The target is ribonuclease VapC: MTPDVNVLVAAFRSDHPHHIVARPWLEQAVAAVSSGTTLTVMPMVVASFLRLVTSPRIFRSPTPIEQAVDFVDALLAVPGVQLMELGSEWPRLRRLCLDKQFAGNLLPDAWLAAAVVHSGEHLVSFDRDFRKSINRAHFTLLEASA

We start from this antibody Fv, numbered sequentially along each chain: VH: EVKLLESGPGLVQPSQTLSLTCTVSGFDFTFYDDSWVRQPPGKGLEWIAAISDDGSTTYNSALKSRLSINRDTSKSQVFLKMNSLQTEDTAIYFCTRSVLRTGLRYWGPGTMVTVSS VL: DIQMTQSPPSLSASLGDKVTITCQASQDISKYLAWYQQKPGKAPRQLIRYISMLNLGTPSRFSGSGSGRDFSFSISNVASEDIASYYCLQFYSGYTFGAGTKLEIK

Predicted starting complex, target first:
Amino acid sequence: MTPDVNVLVAAFRSDHPHHIVARPWLEQAVAAVSSGTTLTVMPMVVASFLRLVTSPRIFRSPTPIEQAVDFVDALLAVPGVQLMELGSEWPRLRRLCLDKQFAGNLLPDAWLAAAVVHSGEHLVSFDRDFRKSINRAHFTLLEASA
Amino acid sequence: EVKLLESGPGLVQPSQTLSLTCTVSGFDFTFYDDSWVRQPPGKGLEWIAAISDDGSTTYNSALKSRLSINRDTSKSQVFLKMNSLQTEDTAIYFCTRSVLRTGLRYWGPGTMVTVSS
Amino acid sequence: DIQMTQSPPSLSASLGDKVTITCQASQDISKYLAWYQQKPGKAPRQLIRYISMLNLGTPSRFSGSGSGRDFSFSISNVASEDIASYYCLQFYSGYTFGAGTKLEIK
């Protein structure tokens, strides 16, 4: 399975509104890797994570870049956590752009959706809009607090 | 920037209890643990105890019977108690933080504790 | 508890030398090994984590290698600012430092 950026940001920042849901999810996902499941991290999700947690426009006390990198390094160091190699998803992203008219601010999510579908991964996100581009069999919506 | 600062009594008598405080600032995220590490004069580093952000604790097994680590998250403070002090407990005591499992990444300057009658 | 055997306890080197320090763990610790530099009167500084990953600000003349139980740390082109004590740390289960290696320049 692979987490969307909003899951990683929420798990990492204790001041995020969805922290209480995202942190247990990430802890369980990491723990399950030692028992034979896989946790895949997408490169575009890493880039967005680093941008978001270091942004003073988003967080009153933004994370210094060194600490944000420390978190990513720690996650990728867990045996069985892998950073996905990308590039071969381009034909699917191209089709989404032409068929669904995804443009502008929709493109980062379209790329993630294309990568998830192309690789056969399972996306976990707080964003229900991924239901428009990813089959339910490959997508889990995390609910903001019960 | 992340800062850790230790405070303690300086001089303590044998058989008494050591109480140390570490104050952490500049840190607004999760997946960390805080440790105490000591260094006797002229000697190497010895890890003592840790407390994670979820409150779970671990101790150096050789010292465990004398140790207690606690925290106050509202004040961003970590506390160490060590009972039954002996002169061999004379050391610089460091507070240090690990972010997730990156090893002991962030360090305070240390505080000297002398155990002497 | 996991034991860490670090050697040698001290090194004397000339400027520009290559030096190597070793650590052996009492069990497999996977990749959970870090290296620290401590200058006199200062707190330790983590130079390397996960065996070989240089931290920000660590000069590229520092390197780490190894796997499982056996690990090495090297300084190429030793400089005067490298005078320090060096420690390995396992963080696979709890934390254990090696005994340390004091580097002096002759």

All the structures and outcomes we discuss are computed predictions about the interface, not measurements.

## Trial 1

Once light-chain R49E+L56Q is introduced, the predicted interaction weakens. These replacements reverse a framework charge and make CDR-L2 more polar. Neither design can be placed reliably on the target, so contacts offer no explanation. The starting design remains our reference, the best so far.

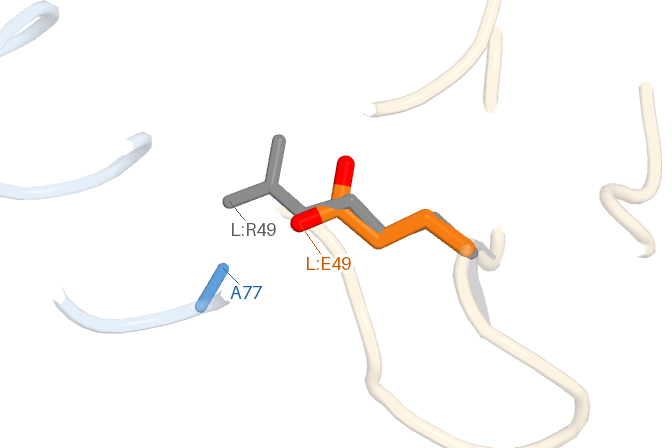
Light-chain R49E near target A77, with the old binder overlaid on the new pose: old side chain gray, new orange, target blue. Each close-up shows one of several predicted models, with close polar atoms joined by dashes; the text follows the consensus of the predictions, so the two can differ.

## Trial 2

For light-chain Y50W, the prediction is weaker binding than the reference. The aromatic side chain in CDR-L2 grows, but we still lack a trustworthy pose to interpret.

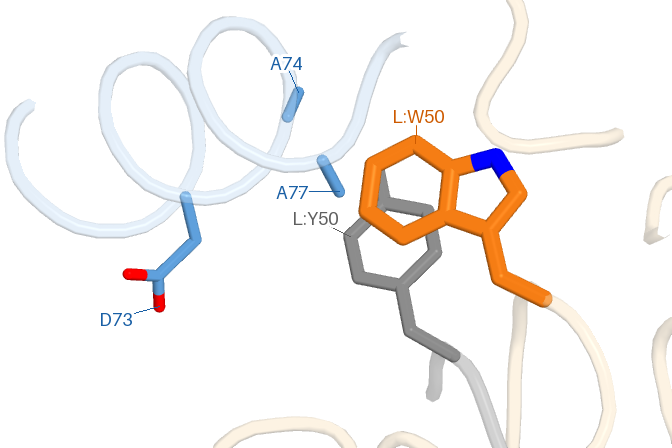
Light-chain Y50W beside target D73, A74 and A77.

## Trial 3

The heavy-chain F29Y+D54R form is predicted to grip more tightly, and a credible pose emerges. In CDR-H1, Y29 rests against target F12, R13, T63 and Q67, hydrogen-bonding to Q67. In CDR-H2, R54 forms a salt bridge with target E27, despite lying against the target's positive R23. Either replacement could help, and both enter the reference.

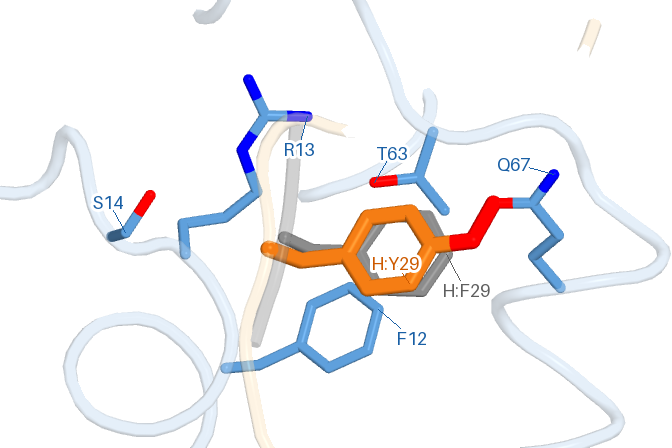
Heavy-chain F29Y among target F12, R13, S14, T63 and Q67.

## Trial 4

Carrying heavy-chain D28N+V99I, the binder is expected to attach more firmly. Position 28 in CDR-H1 trades its salt bridge with target R13 for hydrogen bonds and packing, and also bonds to the backbone of target S61. In CDR-H3, the larger I99 grazes target F71 as well as A74. We cannot divide the credit, and we keep both.

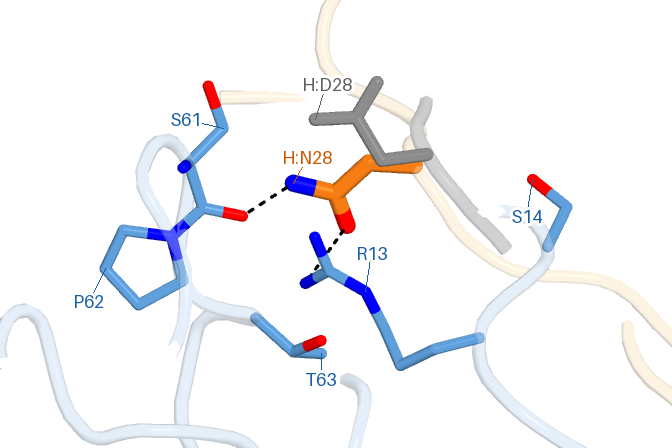
Heavy-chain D28N near target R13, S14 and S61.

## Trial 5

Once we introduce heavy-chain D53S + light-chain Y50G, the modelled interaction weakens sharply. In the reference, D53 in CDR-H2 pairs with target R23, while Y50 lies against target A74 and A77. Removing both charge and ring plausibly costs two anchors, though the new pose is too uncertain to check.

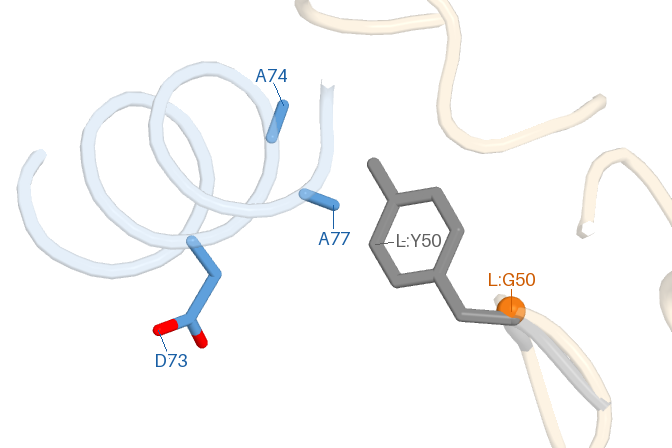
Light-chain Y50G, overlaid on the earlier pose, with target D73, A74 and A77.

## Trial 6

For heavy-chain F31Y + light-chain Y50R, the computed verdict is much weaker binding. F31 in CDR-H1 ordinarily nestles among target A11, R23, L26, E27 and F71. A hydroxyl may fit poorly there, or arginine may suit the target alanines beside light-chain position 50 badly. Without a dependable pose, both remain guesses.

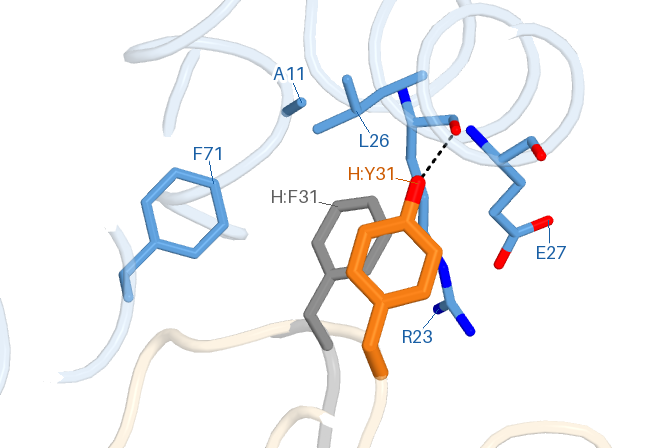
Heavy-chain F31Y among target A11, R23, L26, E27 and F71.

## Trial 7

The heavy-chain F31E form grips less tightly in the prediction. Of phenylalanine's five packing partners, glutamate retains only target R23, and it brings negative charge close to target E27. With this replacement isolated, we can infer that the site prefers a nonpolar ring to an acid.

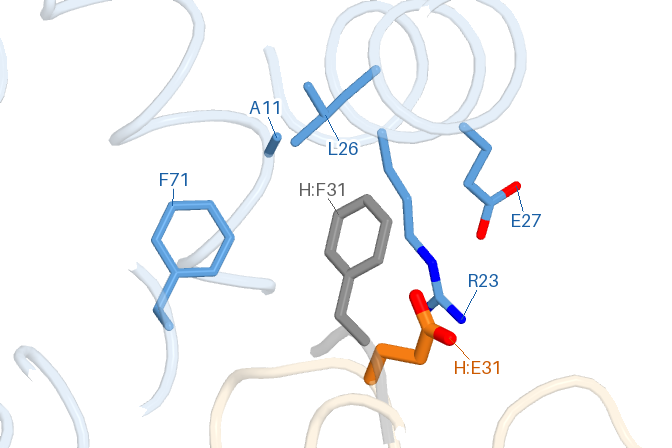
Heavy-chain F31E among target A11, R23, L26, E27 and F71.

## Trial 8

Carrying heavy-chain T102D + light-chain M53A, the binder is predicted to attach less firmly. In CDR-H3, threonine's packing against target A74 dwindles to a glancing touch, while the shortened CDR-L2 side chain loses target D73. New contacts elsewhere apparently fail to compensate.

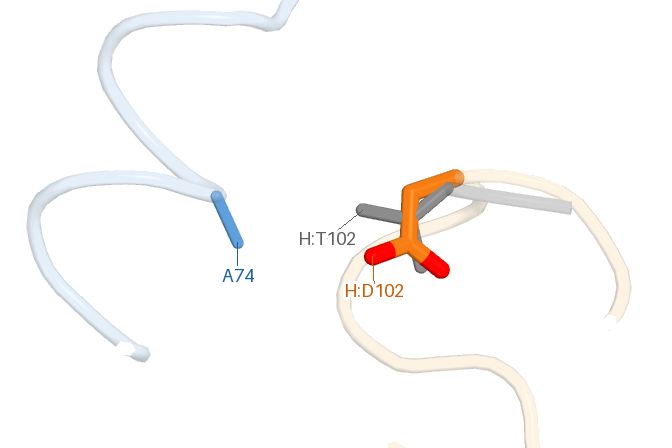
Heavy-chain T102D beside target A74, with the old binder overlaid on the new pose.

## Trial 9

Once heavy-chain Y29M+Y106G goes in, predicted binding weakens. M29 keeps target F12 but loses the packing and hydrogen bond with Q67. In CDR-H3, glycine gives up target Q67 and a hydrogen bond to D70. Each tyrosine supplies both a broad ring and a polar group, which may be why this surface suits them.

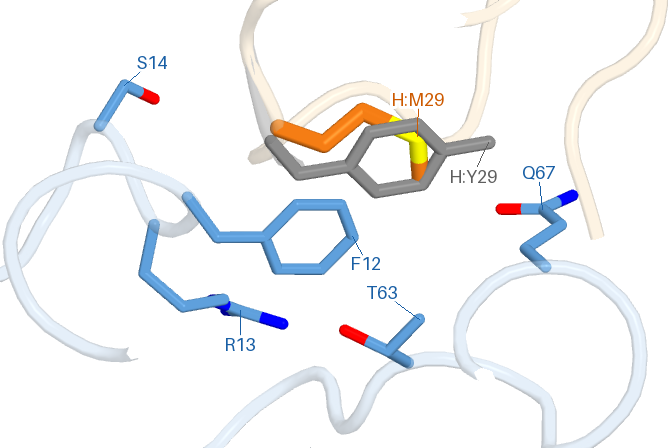
Heavy-chain Y29M near target F12, T63 and Q67.

## Trial 10

For heavy-chain G26P+D53N, computed binding falls below the reference. Neutral N53 holds target R23 with a hydrogen bond in place of a salt bridge. Proline in CDR-H1 brushes target S61 instead of Q67, and nearby heavy-chain N28 loses hydrogen bonds. Lost charge or a constrained loop could be responsible.

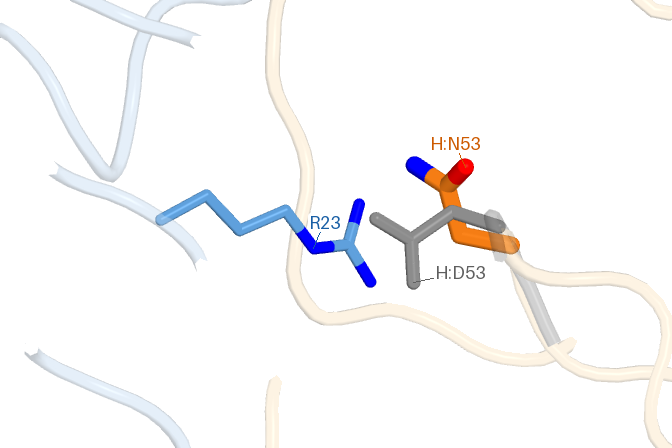
Heavy-chain D53N beside target R23.

## Trial 11

The heavy-chain R54Y+Y106M form is expected to hold less tightly. Y54 still leans on target R23, but the salt bridge to E27 disappears. M106 only skims target Q67 and lacks the hydrogen bond to D70. Bulk alone seems a poor substitute for these polar links.

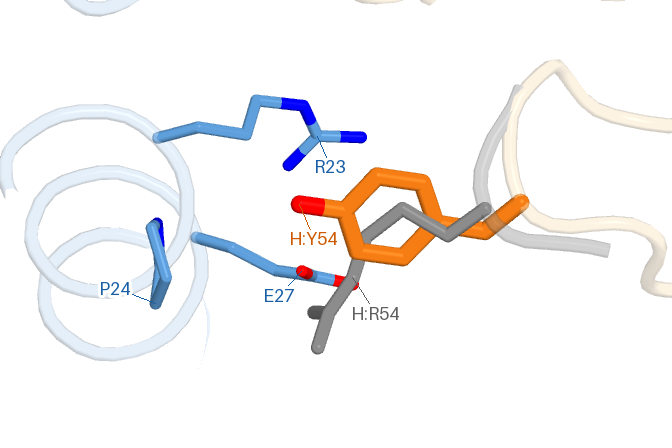
Heavy-chain R54Y with target R23, P24 and E27.

## Trial 12

Carrying heavy-chain D53R + light-chain Y32L, the binder is predicted to attach far less firmly. The acidic partner of target R23 becomes positive, so repulsion is a plausible cause. But CDR-L1 also loses a ring that grazes target A77, V78 and P79, and no reliable pose settles the matter.

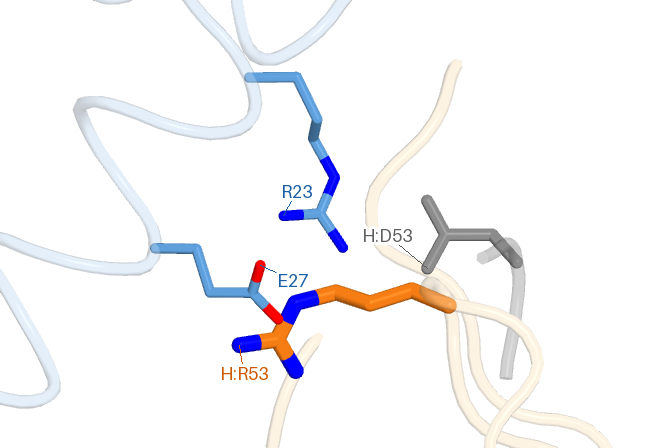
Heavy-chain D53R, overlaid on the earlier pose, with target R23 and E27.

## Trial 13

Once heavy-chain T30A is introduced, the predicted interaction strengthens, giving us a new reference. This CDR-H1 position keeps its backbone hydrogen bond with target F12, yet loses a bond to A11 and packing against S14 and H19.

Those losses hardly explain a gain. Perhaps the smaller residue lets the loop settle differently: heavy-chain N28, F31 and I99 gain contacts with target S14, F12 and Q67, respectively, although N28 sheds others.

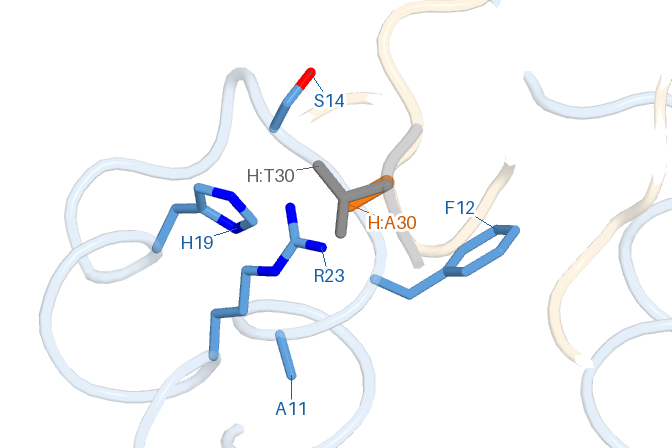
Heavy-chain T30A among target A11, F12, S14 and H19.

## Trial 14

For heavy-chain R54D, the prediction is weaker binding than the reference. Restoring the original aspartate exchanges the salt bridge with target E27 for two neighbouring negative charges, and removes packing against target R23. This isolates position 54 and supports arginine's own contribution.

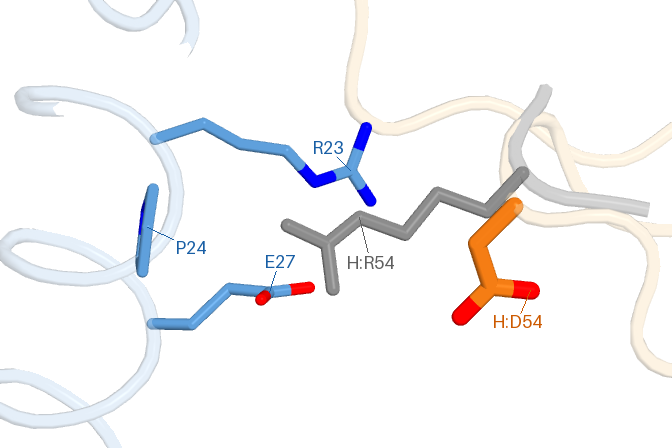
Heavy-chain R54D with target R23, P24 and E27.

## Trial 15

The heavy-chain Y32L+L100I form is modelled to grip more tightly, and we carry both forward. L32 in CDR-H1 brushes target Q67, whereas tyrosine has no lasting contact. In CDR-H3, position 100 goes from packing against target F71, A74 and L75 to merely grazing A74.

The benefit may be indirect. Heavy-chain V2 and Y29 gain target P64, and Y29 hydrogen-bonds to target Q67, even as heavy-chain F31 loses some packing.

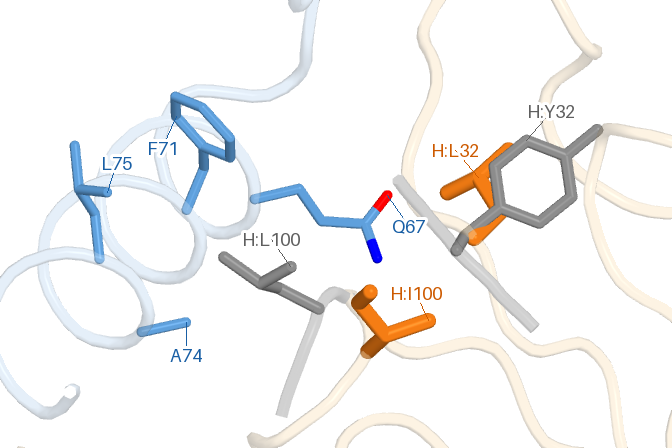
Heavy-chain Y32L+L100I with target Q67, F71, A74 and L75.

## Trial 16

Carrying heavy-chain Y29W+L32R, the binder is expected to attach much less firmly. W29 preserves tyrosine's packing partners but loses the hydrogen bonds to target S14 and Q67. R32 adds a charge with no steady target partner. Either could contribute, and the reference stands.

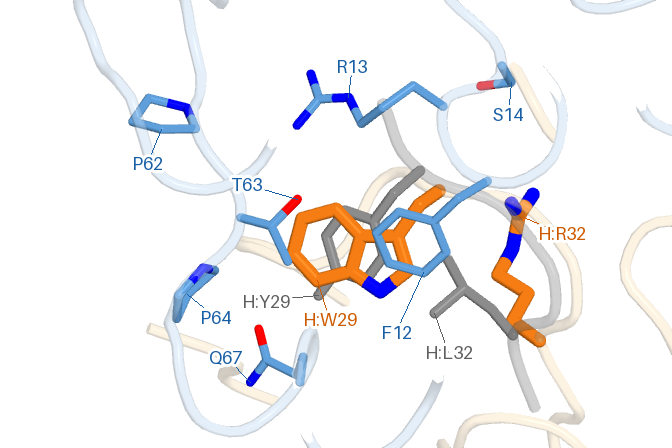
Heavy-chain Y29W+L32R near target F12, S14, T63, P64 and Q67.

## What the predictions favor

Our best design carries heavy-chain D28N+F29Y+T30A+Y32L+D54R+V99I+L100I, with the light chain unchanged. Its interface is confidently modelled, and its predicted binding is far better than at the start.

Here is its sequence: VH: EVKLLESGPGLVQPSQTLSLTCTVSGFNYAFLDDSWVRQPPGKGLEWIAAISDRGSTTYNSALKSRLSINRDTSKSQVFLKMNSLQTEDTAIYFCTRSIIRTGLRYWGPGTMVTVSS VL: DIQMTQSPPSLSASLGDKVTITCQASQDISKYLAWYQQKPGKAPRQLIRYISMLNLGTPSRFSGSGSGRDFSFSISNVASEDIASYYCLQFYSGYTFGAGTKLEIK

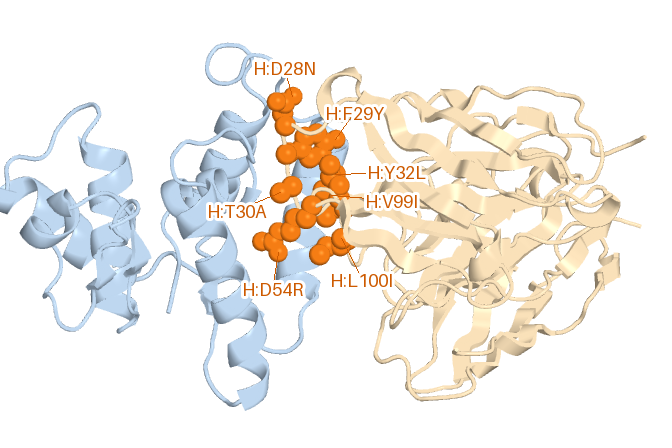
The final complex, with the target pale blue, the binder pale orange and replaced side chains as orange spheres.

So what does this target want? The predictions favor a CDR-H1 whose backbone hydrogen-bonds along target F12 to S14. On the heavy chain, that goes with a small alanine at 30, tyrosine at 29 to pack and bond with target Q67, and phenylalanine at 31 against target F12, R23 and F71. Heavy-chain N28, L32, I99 and I100 are supported only as members of pairs.

They also favor matched charges: heavy-chain D53 facing target R23, and heavy-chain R54 facing target E27. In the final model, heavy-chain R105 pairs with target D70, and light-chain R49 with target D70 and D73. Heavy-chain I99, T102 and Y106 and light-chain Y50 and M53 supply packing along target E66 to A77.

The clearest thing to avoid is an acid at heavy-chain 31 or 54. With less certainty, the predictions also discourage removing the negative charge at heavy-chain 53 or replacing the tyrosines at heavy-chain 29 and 106 and light-chain 50.